# Mutational analysis of a nanobody designed against a HicB family protein

The target was a HicB family protein from a Verrucomicrobiaceae bacterium.

Target sequence: MVMKTYILIIEGDAVSGYSAYFPDVLGCVTAGDSLDEIRRLAAEALALHLEGDTAPPARSLAEILADPEVASDLDGSELYVPVAYDAEQFAAA

Starting nanobody, numbered sequentially: QVQLVESGGGSVQAGGSLRLSCAASGYTDSIKWMGWFRQAPGKEREGVAALYTRSGRTYYADSVKGRFTVSLDNAKNTVYLQMNSLKPEDTALYYCAASSNLAMDAYVSGSWDYWGQGTQVTVSA

Backbone model:
Amino acid sequence: MVMKTYILIIEGDAVSGYSAYFPDVLGCVTAGDSLDEIRRLAAEALALHLEGDTAPPARSLAEILADPEVASDLDGSELYVPVAYDAEQFAAA
Amino acid sequence: QVQLVESGGGSVQAGGSLRLSCAASGYTDSIKWMGWFRQAPGKEREGVAALYTRSGRTYYADSVKGRFTVSLDNAKNTVYLQMNSLKPEDTALYYCAASSNLAMDAYVSGSWDYWGQGTQVTVSA
Repeated sequence: MVMKTYILIIEGDAVSGYSAYFPDVLGCVTAGDSLDEIRRLAAEALALHLEGDTAPPARSLAEILADPEVASDLDGSELYVPVAYDAEQFAAA
Repeated sequence: QVQLVESGGGSVQAGGSLRLSCAASGYTDSIKWMGWFRQAPGKEREGVAALYTRSGRTYYADSVKGRFTVSLDNAKNTVYLQMNSLKPEDTALYYCAASSNLAMDAYVSGSWDYWGQGTQVTVSA
């Protein structure tokens, strides 16, 4: 069992709506009206995005925040949520 | 049913700028995401940028970050793509897209429900 943990970056609020992305999984985005909804949808999107493909490297939160390309997108209001992915058997469980 | 109409394509020299527009009509209240794709000859269609329509939050492909800006004018139901510092590699047919889905892969065309006809952008060296 090989577990990778990707950091989900959540933006927005309950008034404007939430959206989120994975800095290490390009293109994998979600939106939702609650934090519970967006976390669930993000995990599903991640599993579908990576199915059958080589899982990209997963950086720690500290490494992501040190990346100037990621840091340029941040405004300080974000939430950071670790999302586990089993590189061998994630989506079925 | 949603209709998307792009405009603003053309030819420019490298380093130049263009602004694309995409006007949406029909049942636009159902649209959660709007975005832009491009397809260069012999290549797969690739995602360029996405915007969550409720919050205005934007997401960009790495190849265009810092150079392209997507924005939404809700009063006109129109999304824009401001393209600066253009490179010959940006030459492509640019498509506007919209999705009613909350969870998706913004850079995979199959995640998007509605498409425009495309507008050509050509960047000369």

All structures and changes in binding were predicted by a computer model, and none was measured.

## CDR2 and CDR3 against the target's strands and helices

The first candidate carried S55R, A103I and Y107F. In the starting nanobody, S55 in CDR2 only grazed target S16, G17 and S19, while in CDR3, A103 rested on target L41 and Y107 on target L26 and G27. Computed binding went up, and this candidate became the reference. R55 lay against target G12 and S16, I103 reached target E44 and A45 as well, and F107 kept the tyrosine's contacts. The longer side chains may have helped by covering more surface, although their contributions could not be separated.

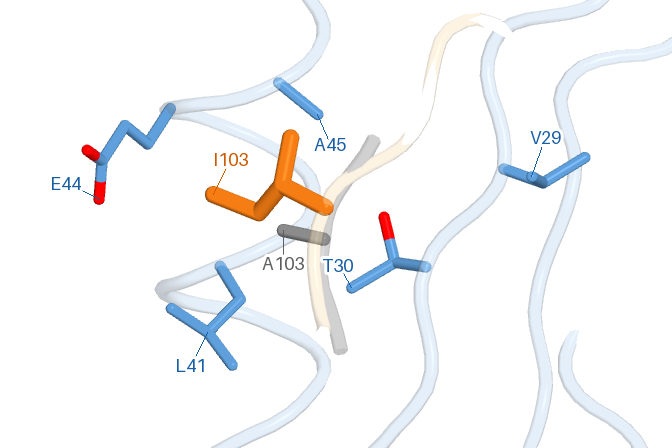
A103I beside target L41, E44 and A45, with the old side chain gray, the new one orange and target residues blue. Throughout, dashed lines are the polar contacts of just the one model drawn; the description keeps to bonds found in a majority of the models.

Y52H, R57H and D105I were tried next. Y52 had packed on target S19 and A31, R57 had formed salt bridges with target E11 and D73, and D105 had hydrogen-bonded to target H49. Predicted affinity decreased sharply, and the model could not place the nanobody reliably. Histidine is shorter than arginine and mostly uncharged, so broken salt bridges were one plausible cause.

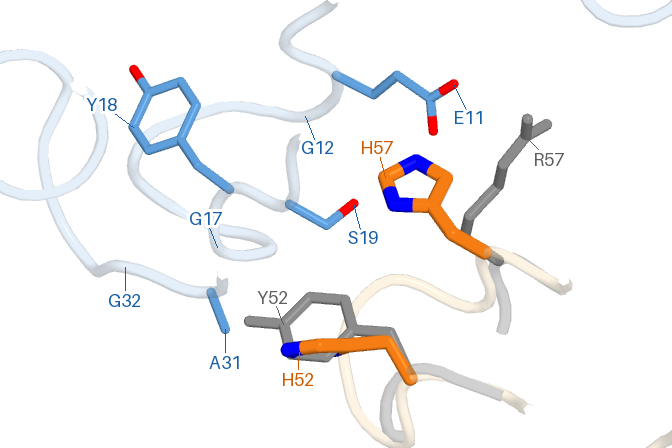
R57H and Y52H, laid onto the reference's pose, near target E11, S19 and A31.

Another candidate combined Y52E, R55S and D105E, replacing the tyrosine on target S19 and A31, the arginine on target G12 and S16, and the aspartate at target H49. It was a poorer predicted binder. E52 hydrogen-bonded to target S19 but lost the ring's packing, S55 made only glancing contact, and E105 touched target H49 without a hydrogen bond. Making CDR2 more negative probably suited the neighbourhood of target E11 badly.

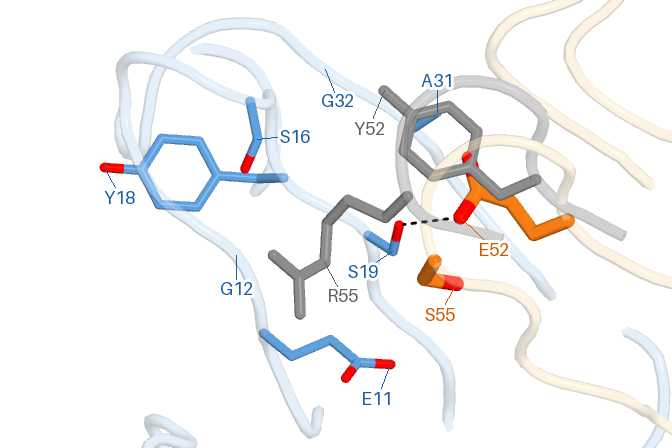
Y52E and R55S near target E11, S16, S19 and A31.

Y52R and R55S altered the same CDR2 sites, alongside M104W. M104 had packed on target V29 and paired with its backbone. The modelled interaction became much weaker, with no dependable binding mode. Tryptophan may have been too bulky for such close backbone pairing, though the CDR2 mutations could also have been responsible.

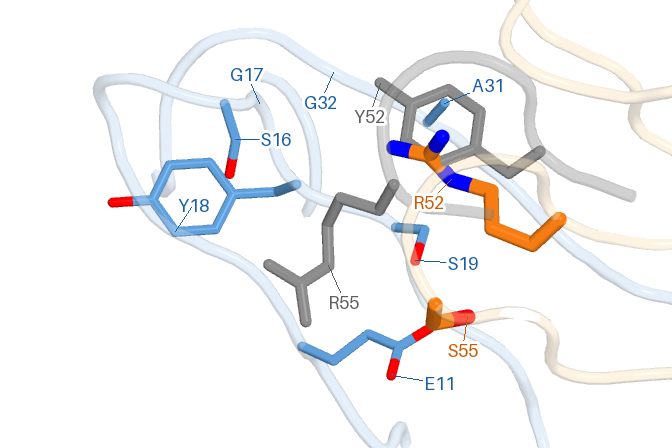
Y52R and R55S near target S16, S19 and A31.

## The CDR2 tip and the target's acidic residues

R54K, I103A and V108G followed. R54 had formed a salt bridge with target D33 and hydrogen bonds to the backbone of target V15 and S16. I103 had covered target L41, E44 and A45, whereas V108 had no lasting contact. Predicted affinity increased, and all three mutations passed into the new reference. K54 kept only the salt bridge and A103 only target L41, but R55 now packed on target G17 and Y18 and hydrogen-bonded to the backbone of the former. Lysine may have left its neighbour room to settle. The isoleucine's extra reach appeared dispensable.

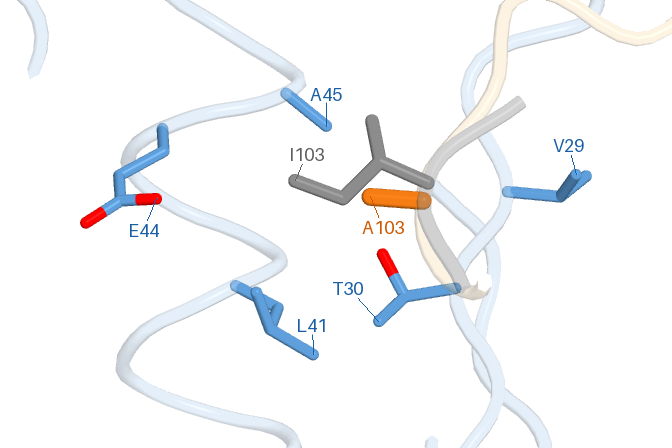
I103A facing target L41, E44 and A45.

The next candidate contained R55G, R57Y and L102I. R55 had spanned target E11, G12 and S16 through S19, and both arginines had formed salt bridges with target E11. L102 had paired with the backbone of target A31 and packed on target L41. Computed binding fell steeply, and no reliable complex emerged. Removing both positive charges beside the glutamate was a likely contributor.

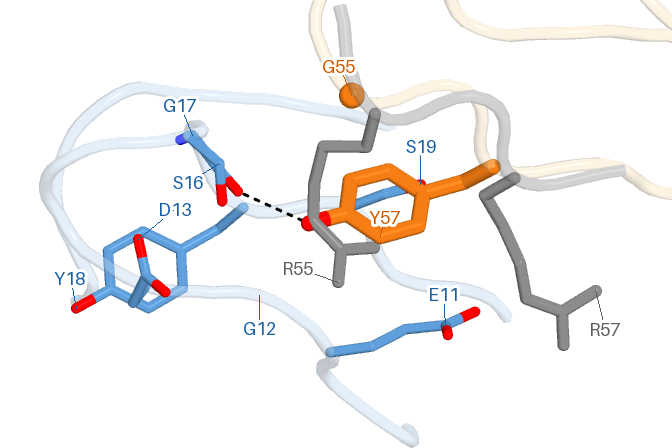
R57Y and R55G near target E11, G17 and S19.

K54Y, Y59K and F107M replaced the lysine paired with target D33, the tyrosine on target Y21 and V29, and the phenylalanine on target L26 and G27. This was a far poorer predicted binder, whose position remained uncertain. Tyrosine could not preserve the salt bridge, and flexible chains presumably substituted badly for the two rings.

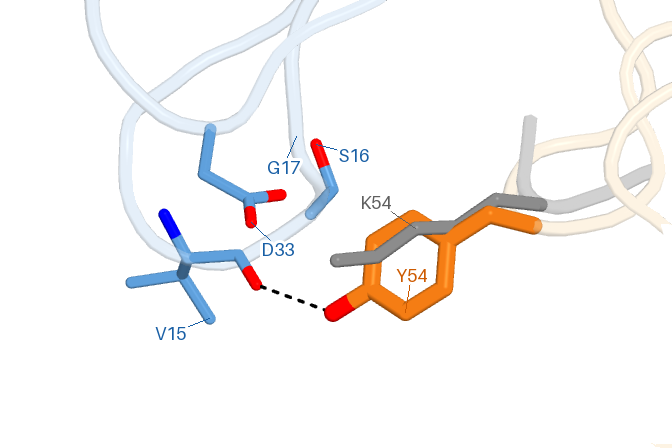
K54Y near target S16 and D33.

## CDR3 and the surface around target V29 and H49

Of the residues changed by T58A, D105Y and G110S, only D105 had a persistent contact, with target H49. Computed binding was essentially unchanged, and the reference was retained. Y105 touched target G27 as well as H49, Y59 gained a hydrogen bond to target E11, and A103 reached target T30. A ring seemed acceptable at 105, but the added contacts brought no net benefit here.

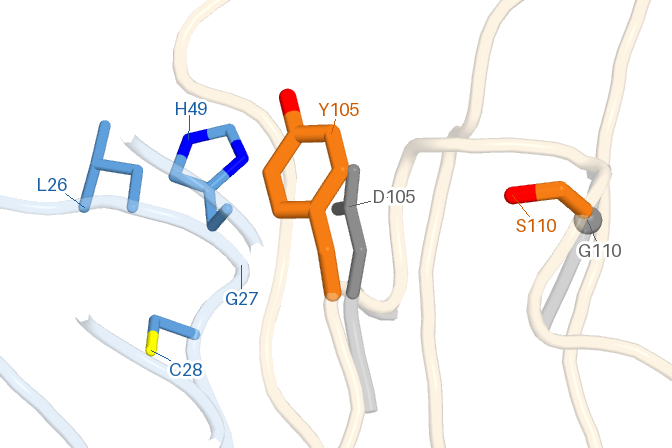
D105Y and G110S, with target G27 and H49.

K54R, M104W and D105F then changed the partners of target D33, V29 and H49, respectively. The modelled interaction weakened greatly, leaving no trustworthy pose. Earlier designs had accommodated arginine at 54 and a ring at 105, so suspicion fell on W104, which had now twice accompanied this result.

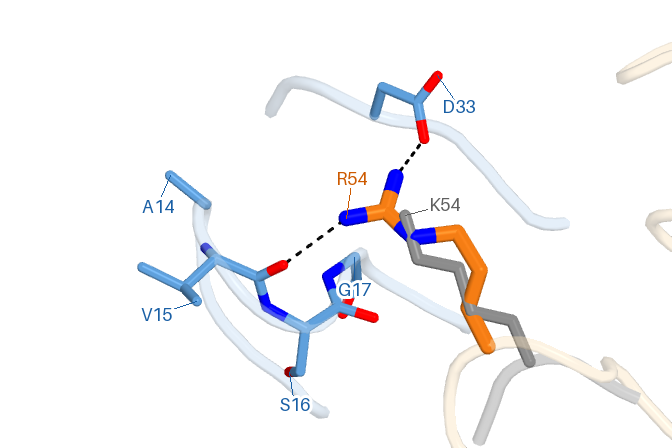
K54R near target V15, S16 and D33.

Y52L, Y59L and F107W exchanged the rings lying on target S19 and A31, on target Y21 and V29, and on target L26 and G27. Predicted affinity decreased markedly. L52 kept both partners, but L59 lost target Y21 and W107 lost target L26. New polar contacts from R55 and R57 did not compensate, suggesting that ring shape mattered beyond hydrophobicity alone.

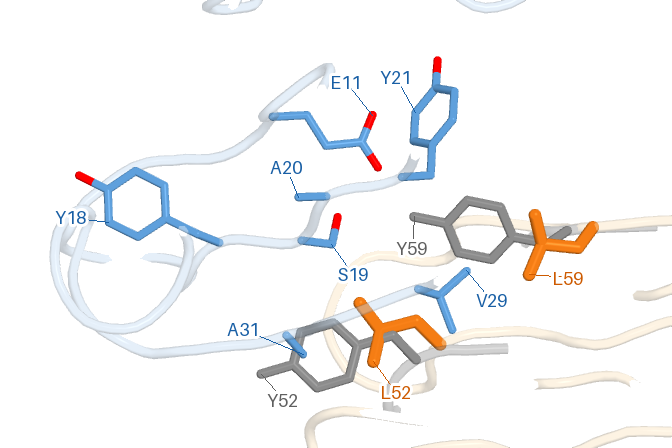
Y52L and Y59L over target S19, Y21, V29 and A31.

A103G, D105N and F107Y were confined to CDR3, at residues that had touched target L41, H49, and L26 and G27, respectively. Computed binding went down substantially. N105 and Y107 preserved their contacts, but G103 lost target L41, and M104 no longer packed on target V29. Glycine may have loosened the loop while removing a useful methyl group.

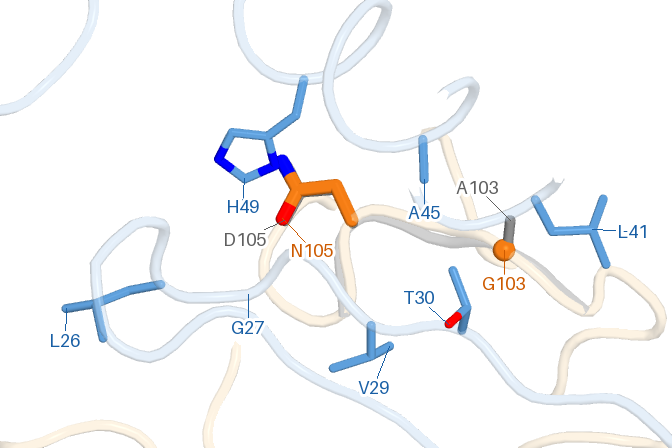
A103G and D105N near target V29, L41 and H49.

R57Y, D105W and A106L came next. R57 had paired with target E11 and D105 had touched target H49, while A106 had bonded to the backbone of target G27 and packed against target V29. The candidate was a much poorer predicted binder and could not be positioned with confidence. Either the lost charge or crowding from the larger CDR3 residues could have explained this.

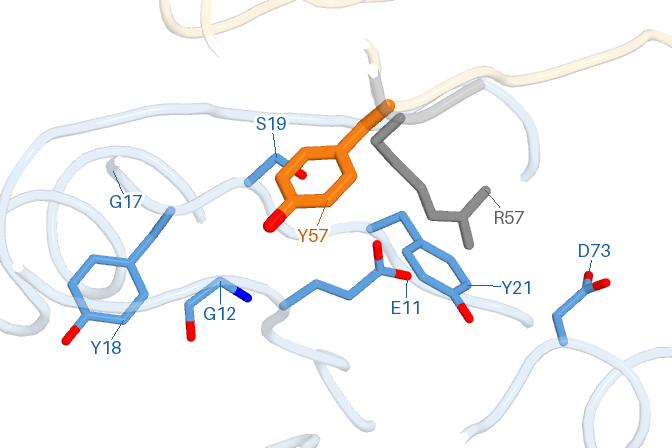
R57Y near target E11, Y21 and D73.

## The loops on either side of target A31

Y52N, R55K and D105S replaced the ring on target S19 and A31, the arginine extending from target E11 to S19, and the aspartate at target H49. The modelled interaction was far weaker. S105 hydrogen-bonded to target H49, but N52 scarcely reached its partners, and K55 contacted only target G12 and S16. Charge alone apparently could not reproduce the contacts of arginine's broad guanidinium group.

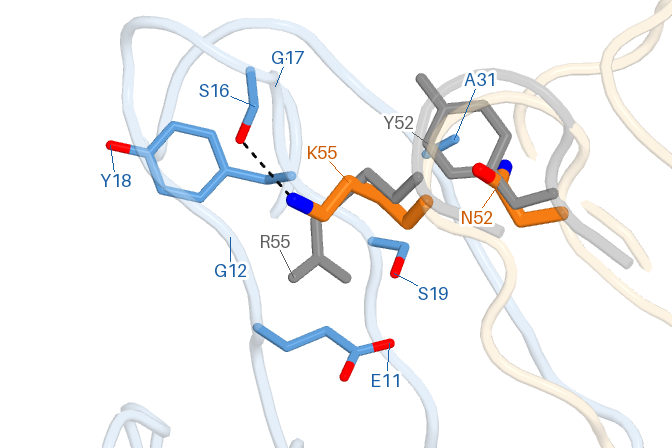
R55K and Y52N near target G12, S16, S19 and A31.

R57V, Y59L and A103R affected the salt bridge to target E11, the packing on target Y21 and V29, and the contact with target L41. Predicted affinity dropped heavily, and no credible pose was found. Besides the losses in CDR2, a long charged residue may have fitted poorly beside the target's leucine.

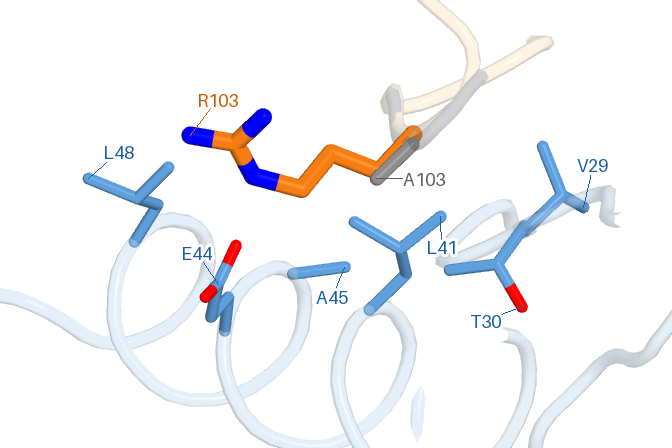
A103R facing target L41, E44 and A45.

With K54Y, R55K and L102V, the mutations fell on the partner of target D33, the arginine along target E11 to S19, and the leucine on target A31 and L41. Computed binding went down sharply, and the placement was unreliable. Both CDR2 mutations had already appeared in poorer predicted binders, so any cost of the shorter valine remained unresolved.

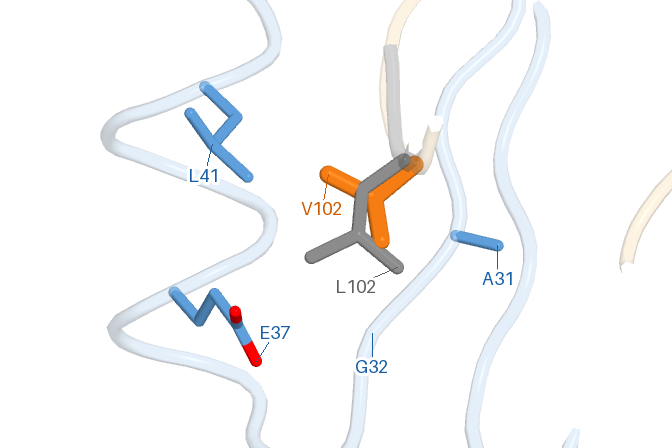
L102V near target A31 and L41.

T58A and D105Y were also combined with N101L. Neither T58 nor N101 had held a stable contact, and D105 had rested on target H49. The modelled interaction became stronger, making this the reference. Y105 again touched target G27 and H49, Y59 hydrogen-bonded to target E11 and S19, and A103 reached target T30. L101 made no lasting contact, so the contacts did not readily explain the improvement. Comparison with the earlier T58A and D105Y candidate suggested that L101 helped indirectly, or that S110 had masked a benefit.

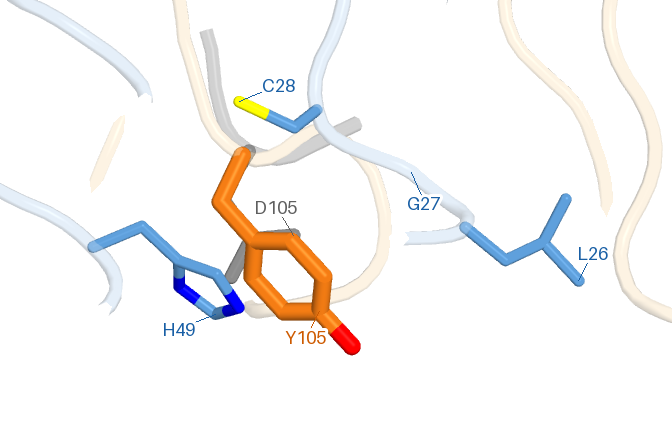
D105Y beside target G27 and H49.

## The assembled interface

That candidate was the best overall, a far better predicted binder than the starting nanobody, with a confidently modelled interface. It carried R54K, S55R, T58A, N101L, D105Y, Y107F and V108G.

Final sequence: QVQLVESGGGSVQAGGSLRLSCAASGYTDSIKWMGWFRQAPGKEREGVAALYTKRGRAYYADSVKGRFTVSLDNAKNTVYLQMNSLKPEDTALYYCAASSLLAMYAFGSGSWDYWGQGTQVTVSA

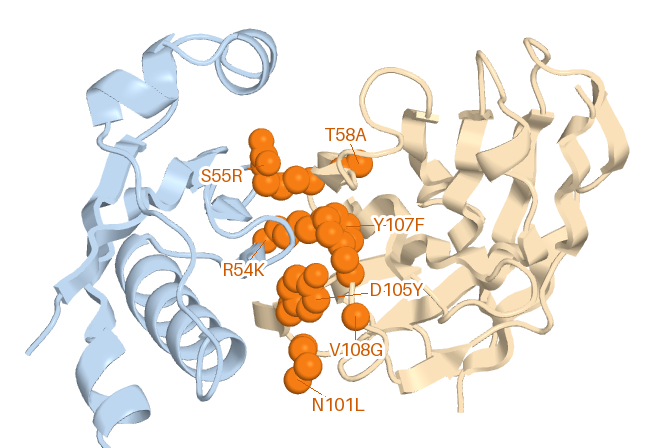
The final complex, with the target pale blue, the binder pale orange and side chains that differ from the start as orange spheres.

## What the target wants from a binder

The predictions favored a positively charged CDR2, with lysine or arginine at 54 facing target D33 and arginines at 55 and 57 near target E11. They also favored aromatic cover of the target's strands: Y52 on target S19 and A31, Y59 on target Y21 and V29, and the never-mutated W33 of CDR1 on target V29 through A31.

In CDR3, the binder's L102, M104 and A106 paired with the backbone of target A31, V29 and G27. Around this framework of hydrogen bonds, the predictions favored alanine or isoleucine at 103 against target L41, phenylalanine at 107 on target L26, and either aspartate or tyrosine at 105 beside target H49.

The mutations to avoid, by these predictions, were those that removed CDR2's positive charges, replaced its tyrosines, shortened R55, put glycine or arginine at 103, or added bulk at 104 or 106. Because every candidate combined several mutations, these preferences remained inferences rather than isolated effects.